The binder, an antibody Fv, covered a stretch of β-sheet on the curli assembly protein CsgE, together with nearby loops and the side of an adjoining helix. This surface mixed aromatic and aliphatic side chains with several arginines.

CsgE sequence: MSRALLAVVALCCALGSHARAGEDEIMGFIVDSTISHIGREFYRSFSDRLRDTSKLDFNLVVRERPDARWGSLVWVEYERNVVYRQFLRPNTSQLQDEARAAADLVLEAIAQQKLQRLLQDTHDLERDEI

Starting design: VH: QVQLQESGPGLVKPSETLSLTCTVSGFSLKSNDVHWVRQAPGKGLEWLGVIYRNGTPAYNTPFTSRLTISVDTSKNQFSLKLSSVTAADTAVYYCAREYDSVIEHWGQGTLVTVSS VL: EIVLTQSPDFQSVTPKEKVTITCRASQSVGYFLHWYQQKPDQSPKLLIKHASKLQSGIPSRFSGSGSGTDFTLTINSLEAEDAATYYCQQDFGPQDTFGQGTKLEIK

All structures and outcomes described here were predicted by computation, and none was measured in an experiment. Residues are numbered sequentially along each chain rather than by an antibody scheme. Binder residues carry the prefix VH or VL, and all others belong to CsgE. Each round made replacements in the best design so far, called the reference, and was judged against it.

## Round 1: VH A58G and VH S101D

In the starting design, VH A58 grazed R89 and VH S101 lay against V82. With glycine and aspartate in their places, the modelled interaction became much weaker, and both were discarded. No reliable pose emerged. A charge beside the nonpolar V82 or a more flexible CDR-H2 could have been responsible.

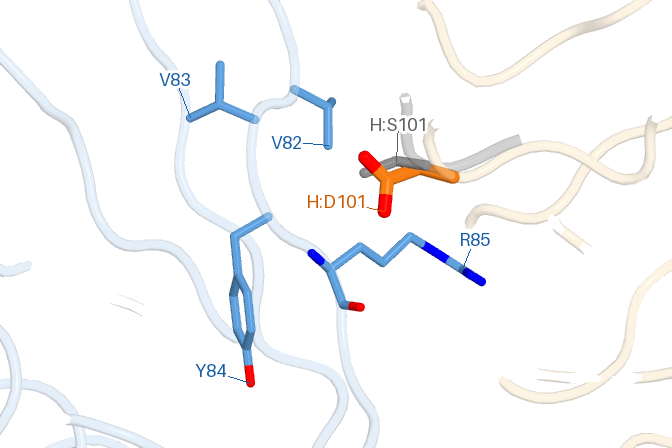
VH S101D near V82, Y84 and R85, with the old side chain in gray, the new one in orange and CsgE residues in blue. These views use one predicted model apiece and draw its polar contacts as dashes; the text counts only contacts that most of the models share.

## Round 2: VH R53K and VH S101A

Lysine replaced VH R53, which rested on Y84 and L105, and alanine replaced VH S101 beside V82. The modelled interaction grew stronger, and this design became the reference. VH K53 kept the L105 contact, VH A101 stayed against V82, and VH N54 gained packing and a hydrogen bond with CsgE E98. Alanine plausibly suited the valine better than a polar side chain, although neither replacement was tested alone.

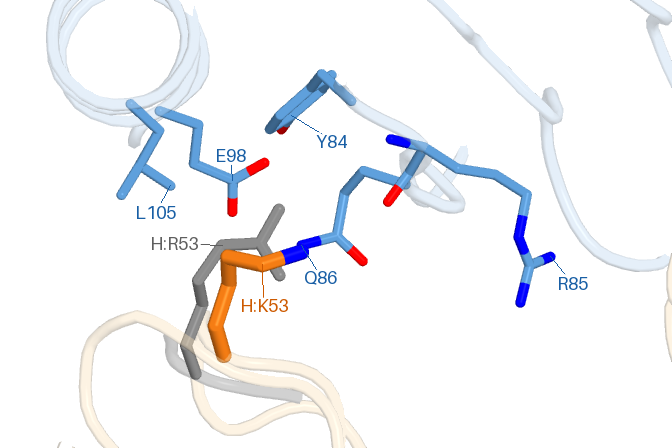
VH R53K with CsgE Y84, Q86, E98 and L105.

## Round 3: VH Y99L and VL K53Y

VH Y99 had only marginal contact with I130. VL K53 leaned on N81 and hydrogen-bonded to the R80 backbone, despite lying near that arginine's positive charge. Replacing both greatly weakened the modelled interaction, so the reference stood. The variant could not be placed with confidence, leaving loss of the lysine's hydrogen bond as only one possible cause.

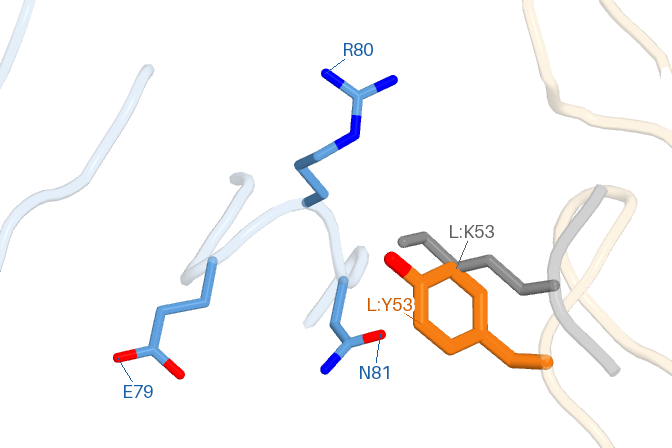
VL K53Y beside E79, R80 and N81.

## Round 4: VL Y31H and VL S56G

VL Y31 formed hydrogen bonds with W75 and E77 and sat against V82, whereas VL S56 had no lasting contact with CsgE. A much weaker modelled interaction followed, and the pair was dropped. VL H31 only brushed E77 and V82, and VL G56 remained out of contact. Histidine was probably too short to reproduce the bonds of the tyrosine, though an indirect effect of the glycine could not be excluded.

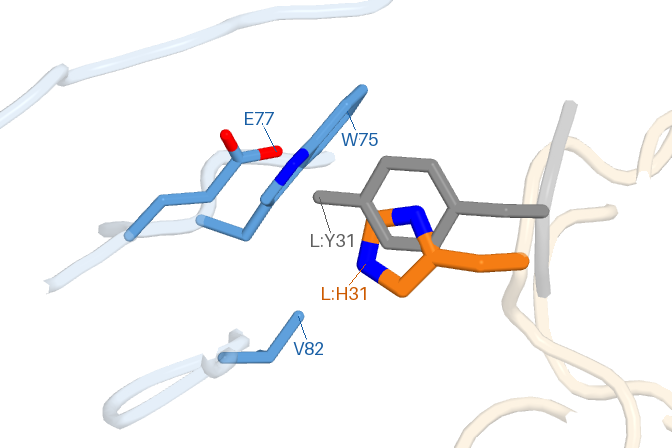
VL Y31H with W75, E77 and V82.

## Round 5: VH D100G

Glycine replaced VH D100, a CDR-H3 residue that scarcely reached V82. This single replacement strengthened the modelled interaction and was carried forward. VH G100 was no more engaged with V82, but its neighbour VH Y99 gained a hydrogen bond to Q112, while VH N54 lost its packing against CsgE E98. The benefit may have come from removing a charge near a nonpolar patch or from letting the loop adjust.

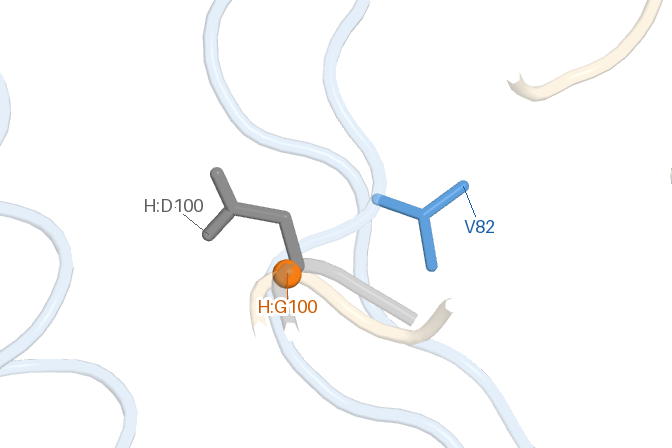
VH D100G next to V82.

## Round 6: VH P57T and VH A58F

In the reference, VH P57 touched R89 only lightly and VH A58 made no consistent contact. The modelled interaction was stronger with the two replacements, and both entered the reference. VH T57 made a backbone hydrogen bond to R89, and VH F58 settled against F87 and R89. In addition, VH Y52 bonded to the F87 backbone and VL F32 reached L73. The ring likely covered surface that alanine could not, while removing proline may have freed the backbone.

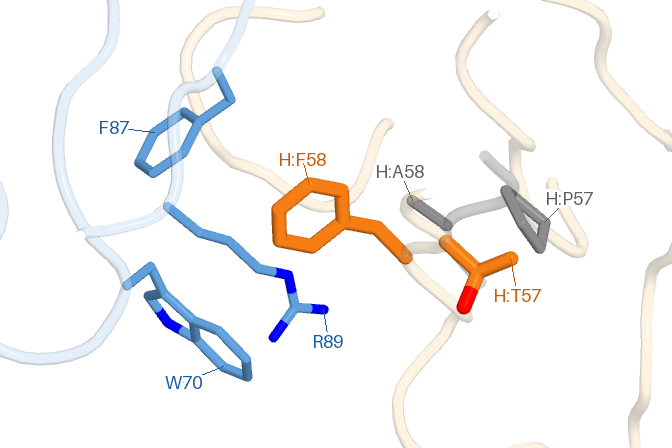
VH A58F and VH P57T with W70, F87 and R89.

## Round 7: VH D33Y and VL F32N

VH D33 lay at the fringe of Q86, while VL F32 nestled among L73, W75, V82 and R85. The replacements made the modelled interaction far weaker and were not kept. No dependable pose was obtained. A small polar amide was probably a poor substitute for a ring in that largely hydrophobic site, but the added bulk of VH Y33 may also have mattered.

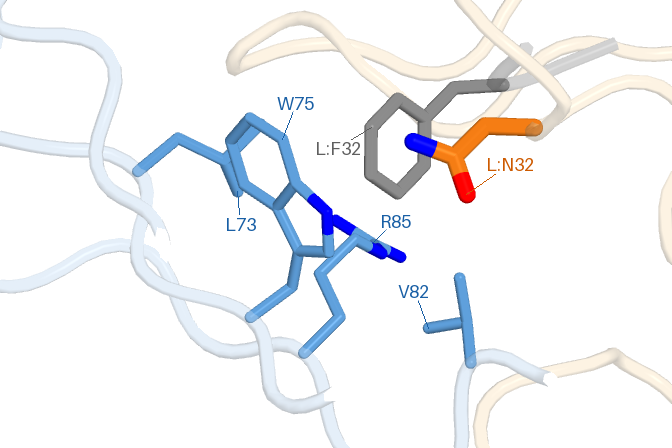
VL F32N among L73, W75, V82 and R85.

## Round 8: VH K53R and VL D91E

By this stage VH K53 formed a salt bridge with CsgE E98. VL D91 held R85 through a salt bridge, packing and a backbone hydrogen bond. After these charge-preserving replacements, the modelled interaction was about as strong as before, and the reference was retained. VH R53 kept the salt bridge and added contact with L105, whereas VL E91 lost its bridge but kept the other contacts. A gain may have offset a loss, or both may have mattered little.

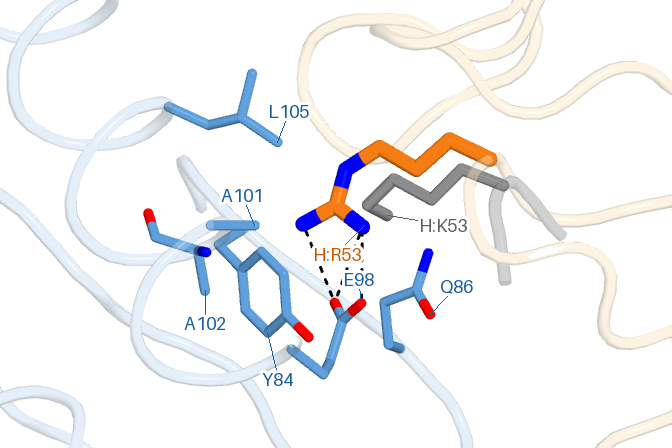
VH K53R with CsgE Y84, E98, A101 and L105.

## Round 9: VH S31V and VH N54V

Valines replaced two peripheral residues, VH S31 near L105 and VH N54 near CsgE Q94 and E98. The modelled interaction hardly changed, and neither valine was adopted. VH V31 still only skimmed L105. VH V54 lay against CsgE Q94, D97 and E98, and VH T56 gained a hydrogen bond to that glutamate. Covering such polar residues with a nonpolar side chain presumably offered little net benefit.

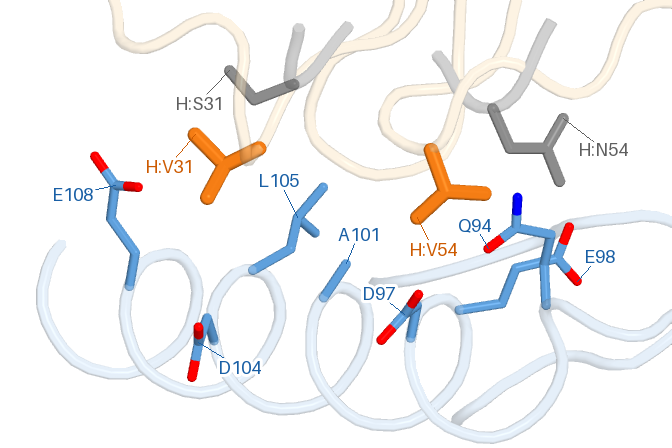
VH N54V and VH S31V along CsgE Q94, D97, E98 and L105.

## Round 10: VH F58L and VL D96P

VH F58 rested on F87 and R89, and VL D96 made glancing contact with R85. The modelled interaction weakened, leaving the reference in place. VH L58 merely grazed W70, and VL P96 had no stable contact. VH Y52 also lost its packing and hydrogen bond with F87, and VH T56 left R89. Losing the ring may have loosened CDR-H2, although this round could not separate that from an effect of the proline.

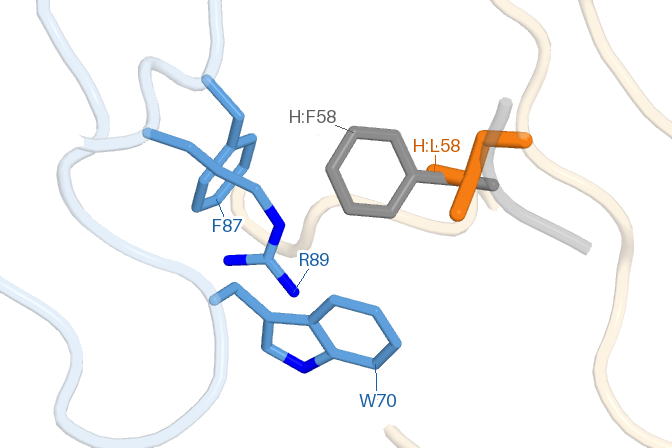
VH F58L near W70, F87 and R89.

## Round 11: VL F32V

Valine replaced VL F32, the ring that spanned L73, W75, V82 and R85. The result was a far weaker modelled interaction, and the replacement was rejected. VL V32 retained only a faint contact with V82, and the binder shifted. VH K53 and VH N54 found new contacts along R85 to F87, while VH Y52 lost its bond to F87 and VH T56 and VH T57 lost their hold on R89. Hydrophobicity alone was apparently insufficient without the ring's size and shape.

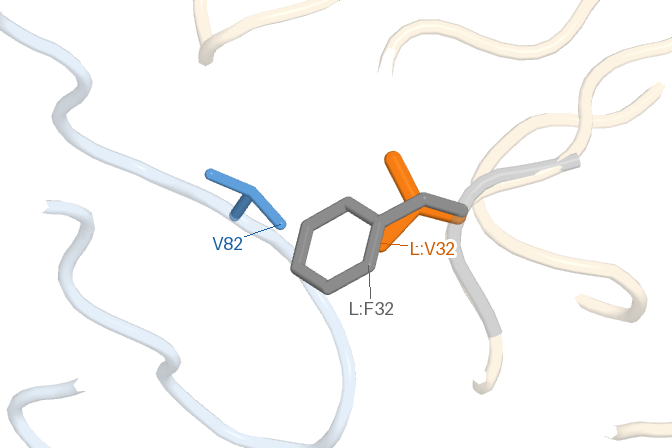
VL F32V beside V82, with the old binder superimposed on the new pose.

## Round 12: VH F58L

Leucine again replaced VH F58 at F87 and R89, this time alone. The modelled interaction became weaker, so phenylalanine stayed. VH L58 contacted W70 and F87 but not R89. The bond from VH Y52 to the F87 backbone and the contact of VL F32 with L73 disappeared, while VH N54 gained packing with CsgE E98 and VL F92 with W75. A flat ring, able to lie against both F87 and an arginine, probably supported the loop better than a branched chain.

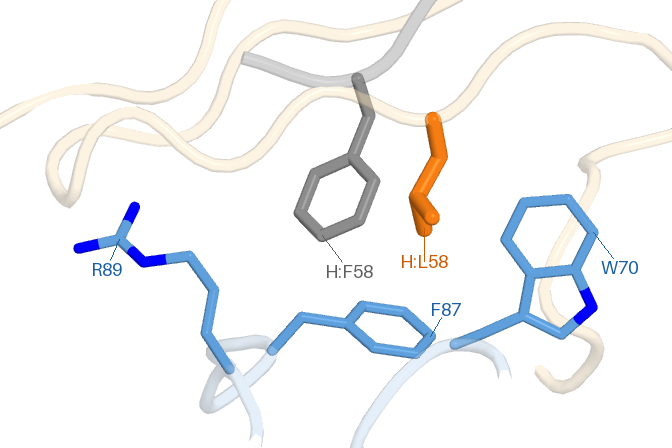
VH F58L with W70, F87 and R89.

## Round 13: VH Y52L

VH Y52 lay across Q86 and F87 and hydrogen-bonded to the F87 backbone. Leucine here weakened the modelled interaction and was set aside. VH L52 kept only the Q86 contact. Its shorter side chain, lacking a hydroxyl, likely could not engage F87 in either way.

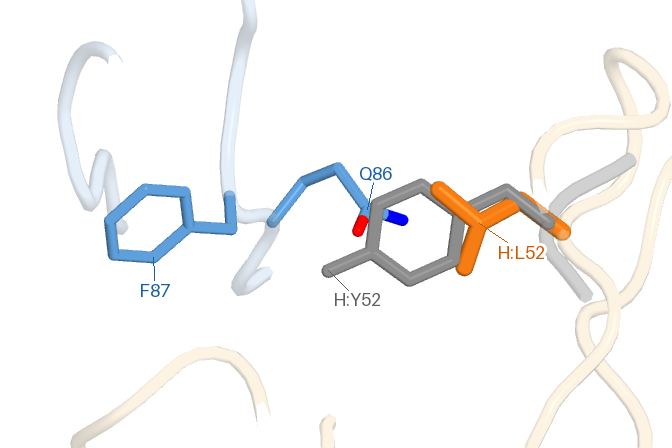
VH Y52L against Q86 and F87.

## Round 14: VH Y99D and VL P94D

Aspartates replaced VH Y99, which hydrogen-bonded to Q112, and VL P94, which fitted against W70 and F87. The modelled interaction came out weaker, and the reference was unchanged. VH D99 made no persistent contact, and VL D94 kept only W70. CDR-H2 lost contacts with R89 and the VH Y52 bond to F87, although VH N54 bonded to the F87 backbone and VL K53 met R80. Both the lost Q112 bond and a charge beside aromatic rings could have contributed.

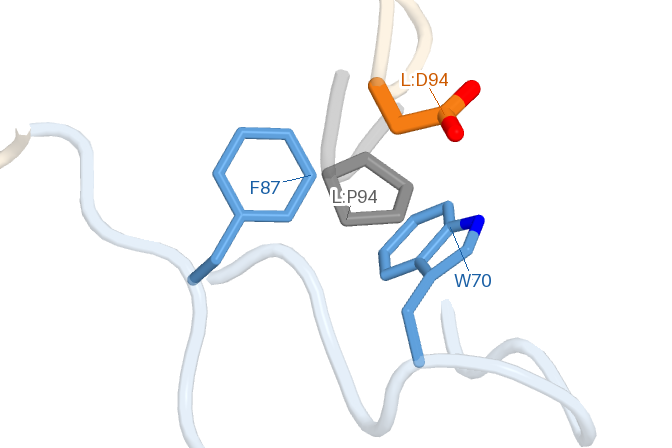
VL P94D beside W70 and F87.

## Round 15: VH F58Y and VH E98K

This round added a hydroxyl to VH F58, which contacted F87 and R89, and reversed the charge of VH E98, a salt-bridge partner of R85. The modelled interaction remained about the same, and neither replacement was retained. VH Y58 lay against W70 and R89 and hydrogen-bonded to the latter. VH K98 bonded to the R85 backbone despite the nearby like charge. VH Y99 gained contact with L105 and a hydrogen bond to E108, and VH G100 formed a backbone-to-backbone bond with R85. These additions may have compensated for the lost salt bridge.

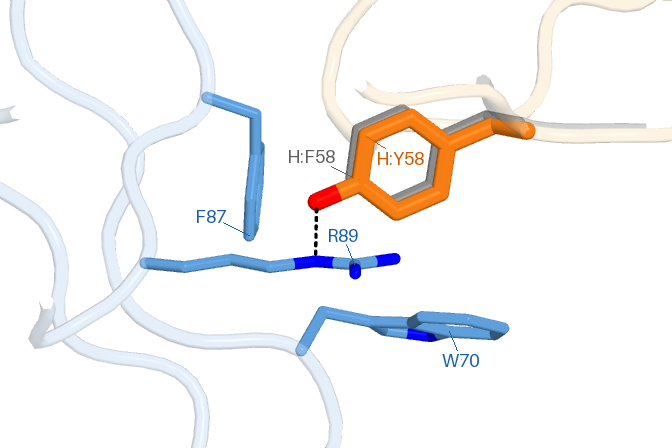
VH F58Y with W70, F87 and R89.

## Round 16: VH N54Q

VH N54, only just within reach of CsgE Q94 and E98, was lengthened by one methylene. No appreciable change in the modelled interaction resulted, and asparagine was kept. VH Q54 hydrogen-bonded to Q86 and leaned on CsgE E98. The new bond may simply have replaced a comparable one with water.

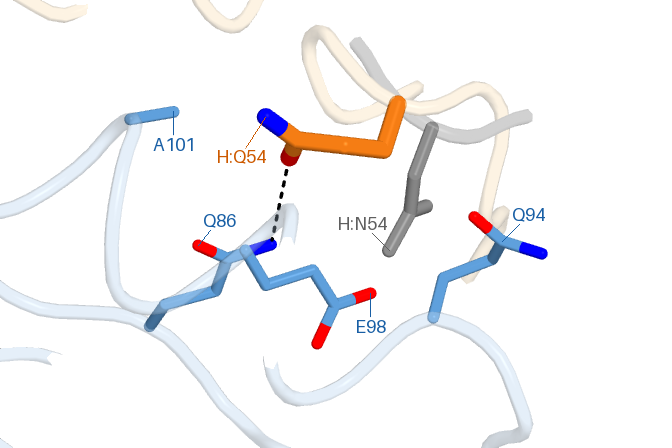
VH N54Q with CsgE Q86, Q94, E98 and A101.

## Round 17: VL F32Y and VL F92Y

Tyrosines replaced VL F32, set among L73, W75, V82 and R85, and VL F92, which lay on R65 and L73. The modelled interaction weakened sharply, and both were discarded. VL Y32 hydrogen-bonded to W75 and E77 but packed only against W75. VL Y92 held R65, with a backbone hydrogen bond, but lost L73. CDR-H2 exchanged several contacts with F87 and R89 for new ones through VH K53 and VH N54. One or both hydroxyls may have drawn the rings away from their hydrophobic partners.

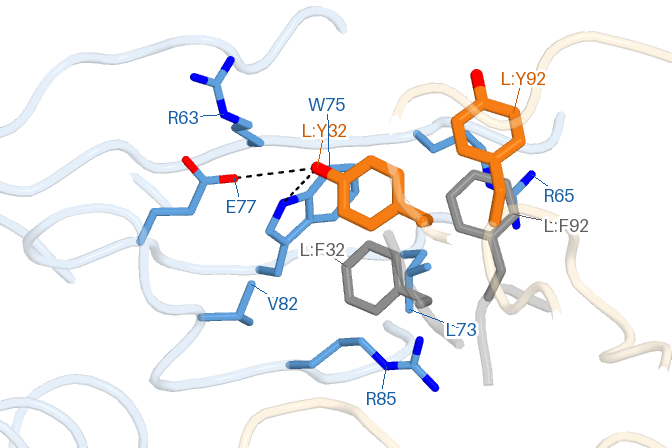
VL F32Y and VL F92Y with R65, L73, W75, E77, V82 and R85.

## The final design and the preferences of CsgE

The best design was the reference established in round 6, carrying VH R53K, VH P57T, VH A58F, VH D100G and VH S101A. Its modelled interaction was far stronger than that of the starting design.

Final design: VH: QVQLQESGPGLVKPSETLSLTCTVSGFSLKSNDVHWVRQAPGKGLEWLGVIYKNGTTFYNTPFTSRLTISVDTSKNQFSLKLSSVTAADTAVYYCAREYGAVIEHWGQGTLVTVSS VL: EIVLTQSPDFQSVTPKEKVTITCRASQSVGYFLHWYQQKPDQSPKLLIKHASKLQSGIPSRFSGSGSGTDFTLTINSLEAEDAATYYCQQDFGPQDTFGQGTKLEIK

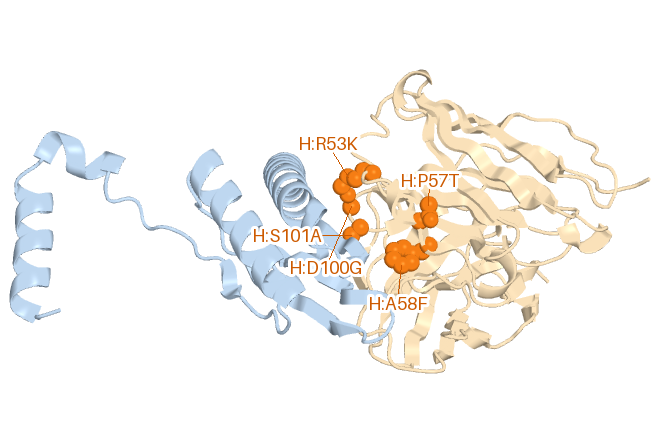
The whole final complex, with CsgE in pale blue, the binder in pale orange and side chains that differ from the start as orange spheres.

The predictions favored aromatic side chains across the CsgE sheet: phenylalanine at VL 32 among L73, W75, V82 and R85, tyrosine at VH 52 bonding to the F87 backbone, and phenylalanine, or possibly tyrosine, at VH 58 beside R89. A single aliphatic replacement at any of these positions weakened the modelled interaction. Paired replacements gave less direct support for keeping VL Y31, VL F92, VL P94 and VH Y99.

Near V82, the predictions favored small, uncharged CDR-H3 residues, most clearly glycine at VH 100 and less certainly alanine at VH 101. VH T57 supplied a backbone bond to R89, and either lysine or arginine at VH 53 paired with CsgE E98. VL D91 and VH E98 formed salt bridges with R85, though each bridge was lost without net cost in a paired replacement.

Extra contacts at the polar rim, around VH 54, brought no predicted gain. The changes to avoid were shrinking the central rings and, more tentatively, placing acidic residues against V82, W70 or F87 or trading hydrophobic packing for new hydrogen bonds.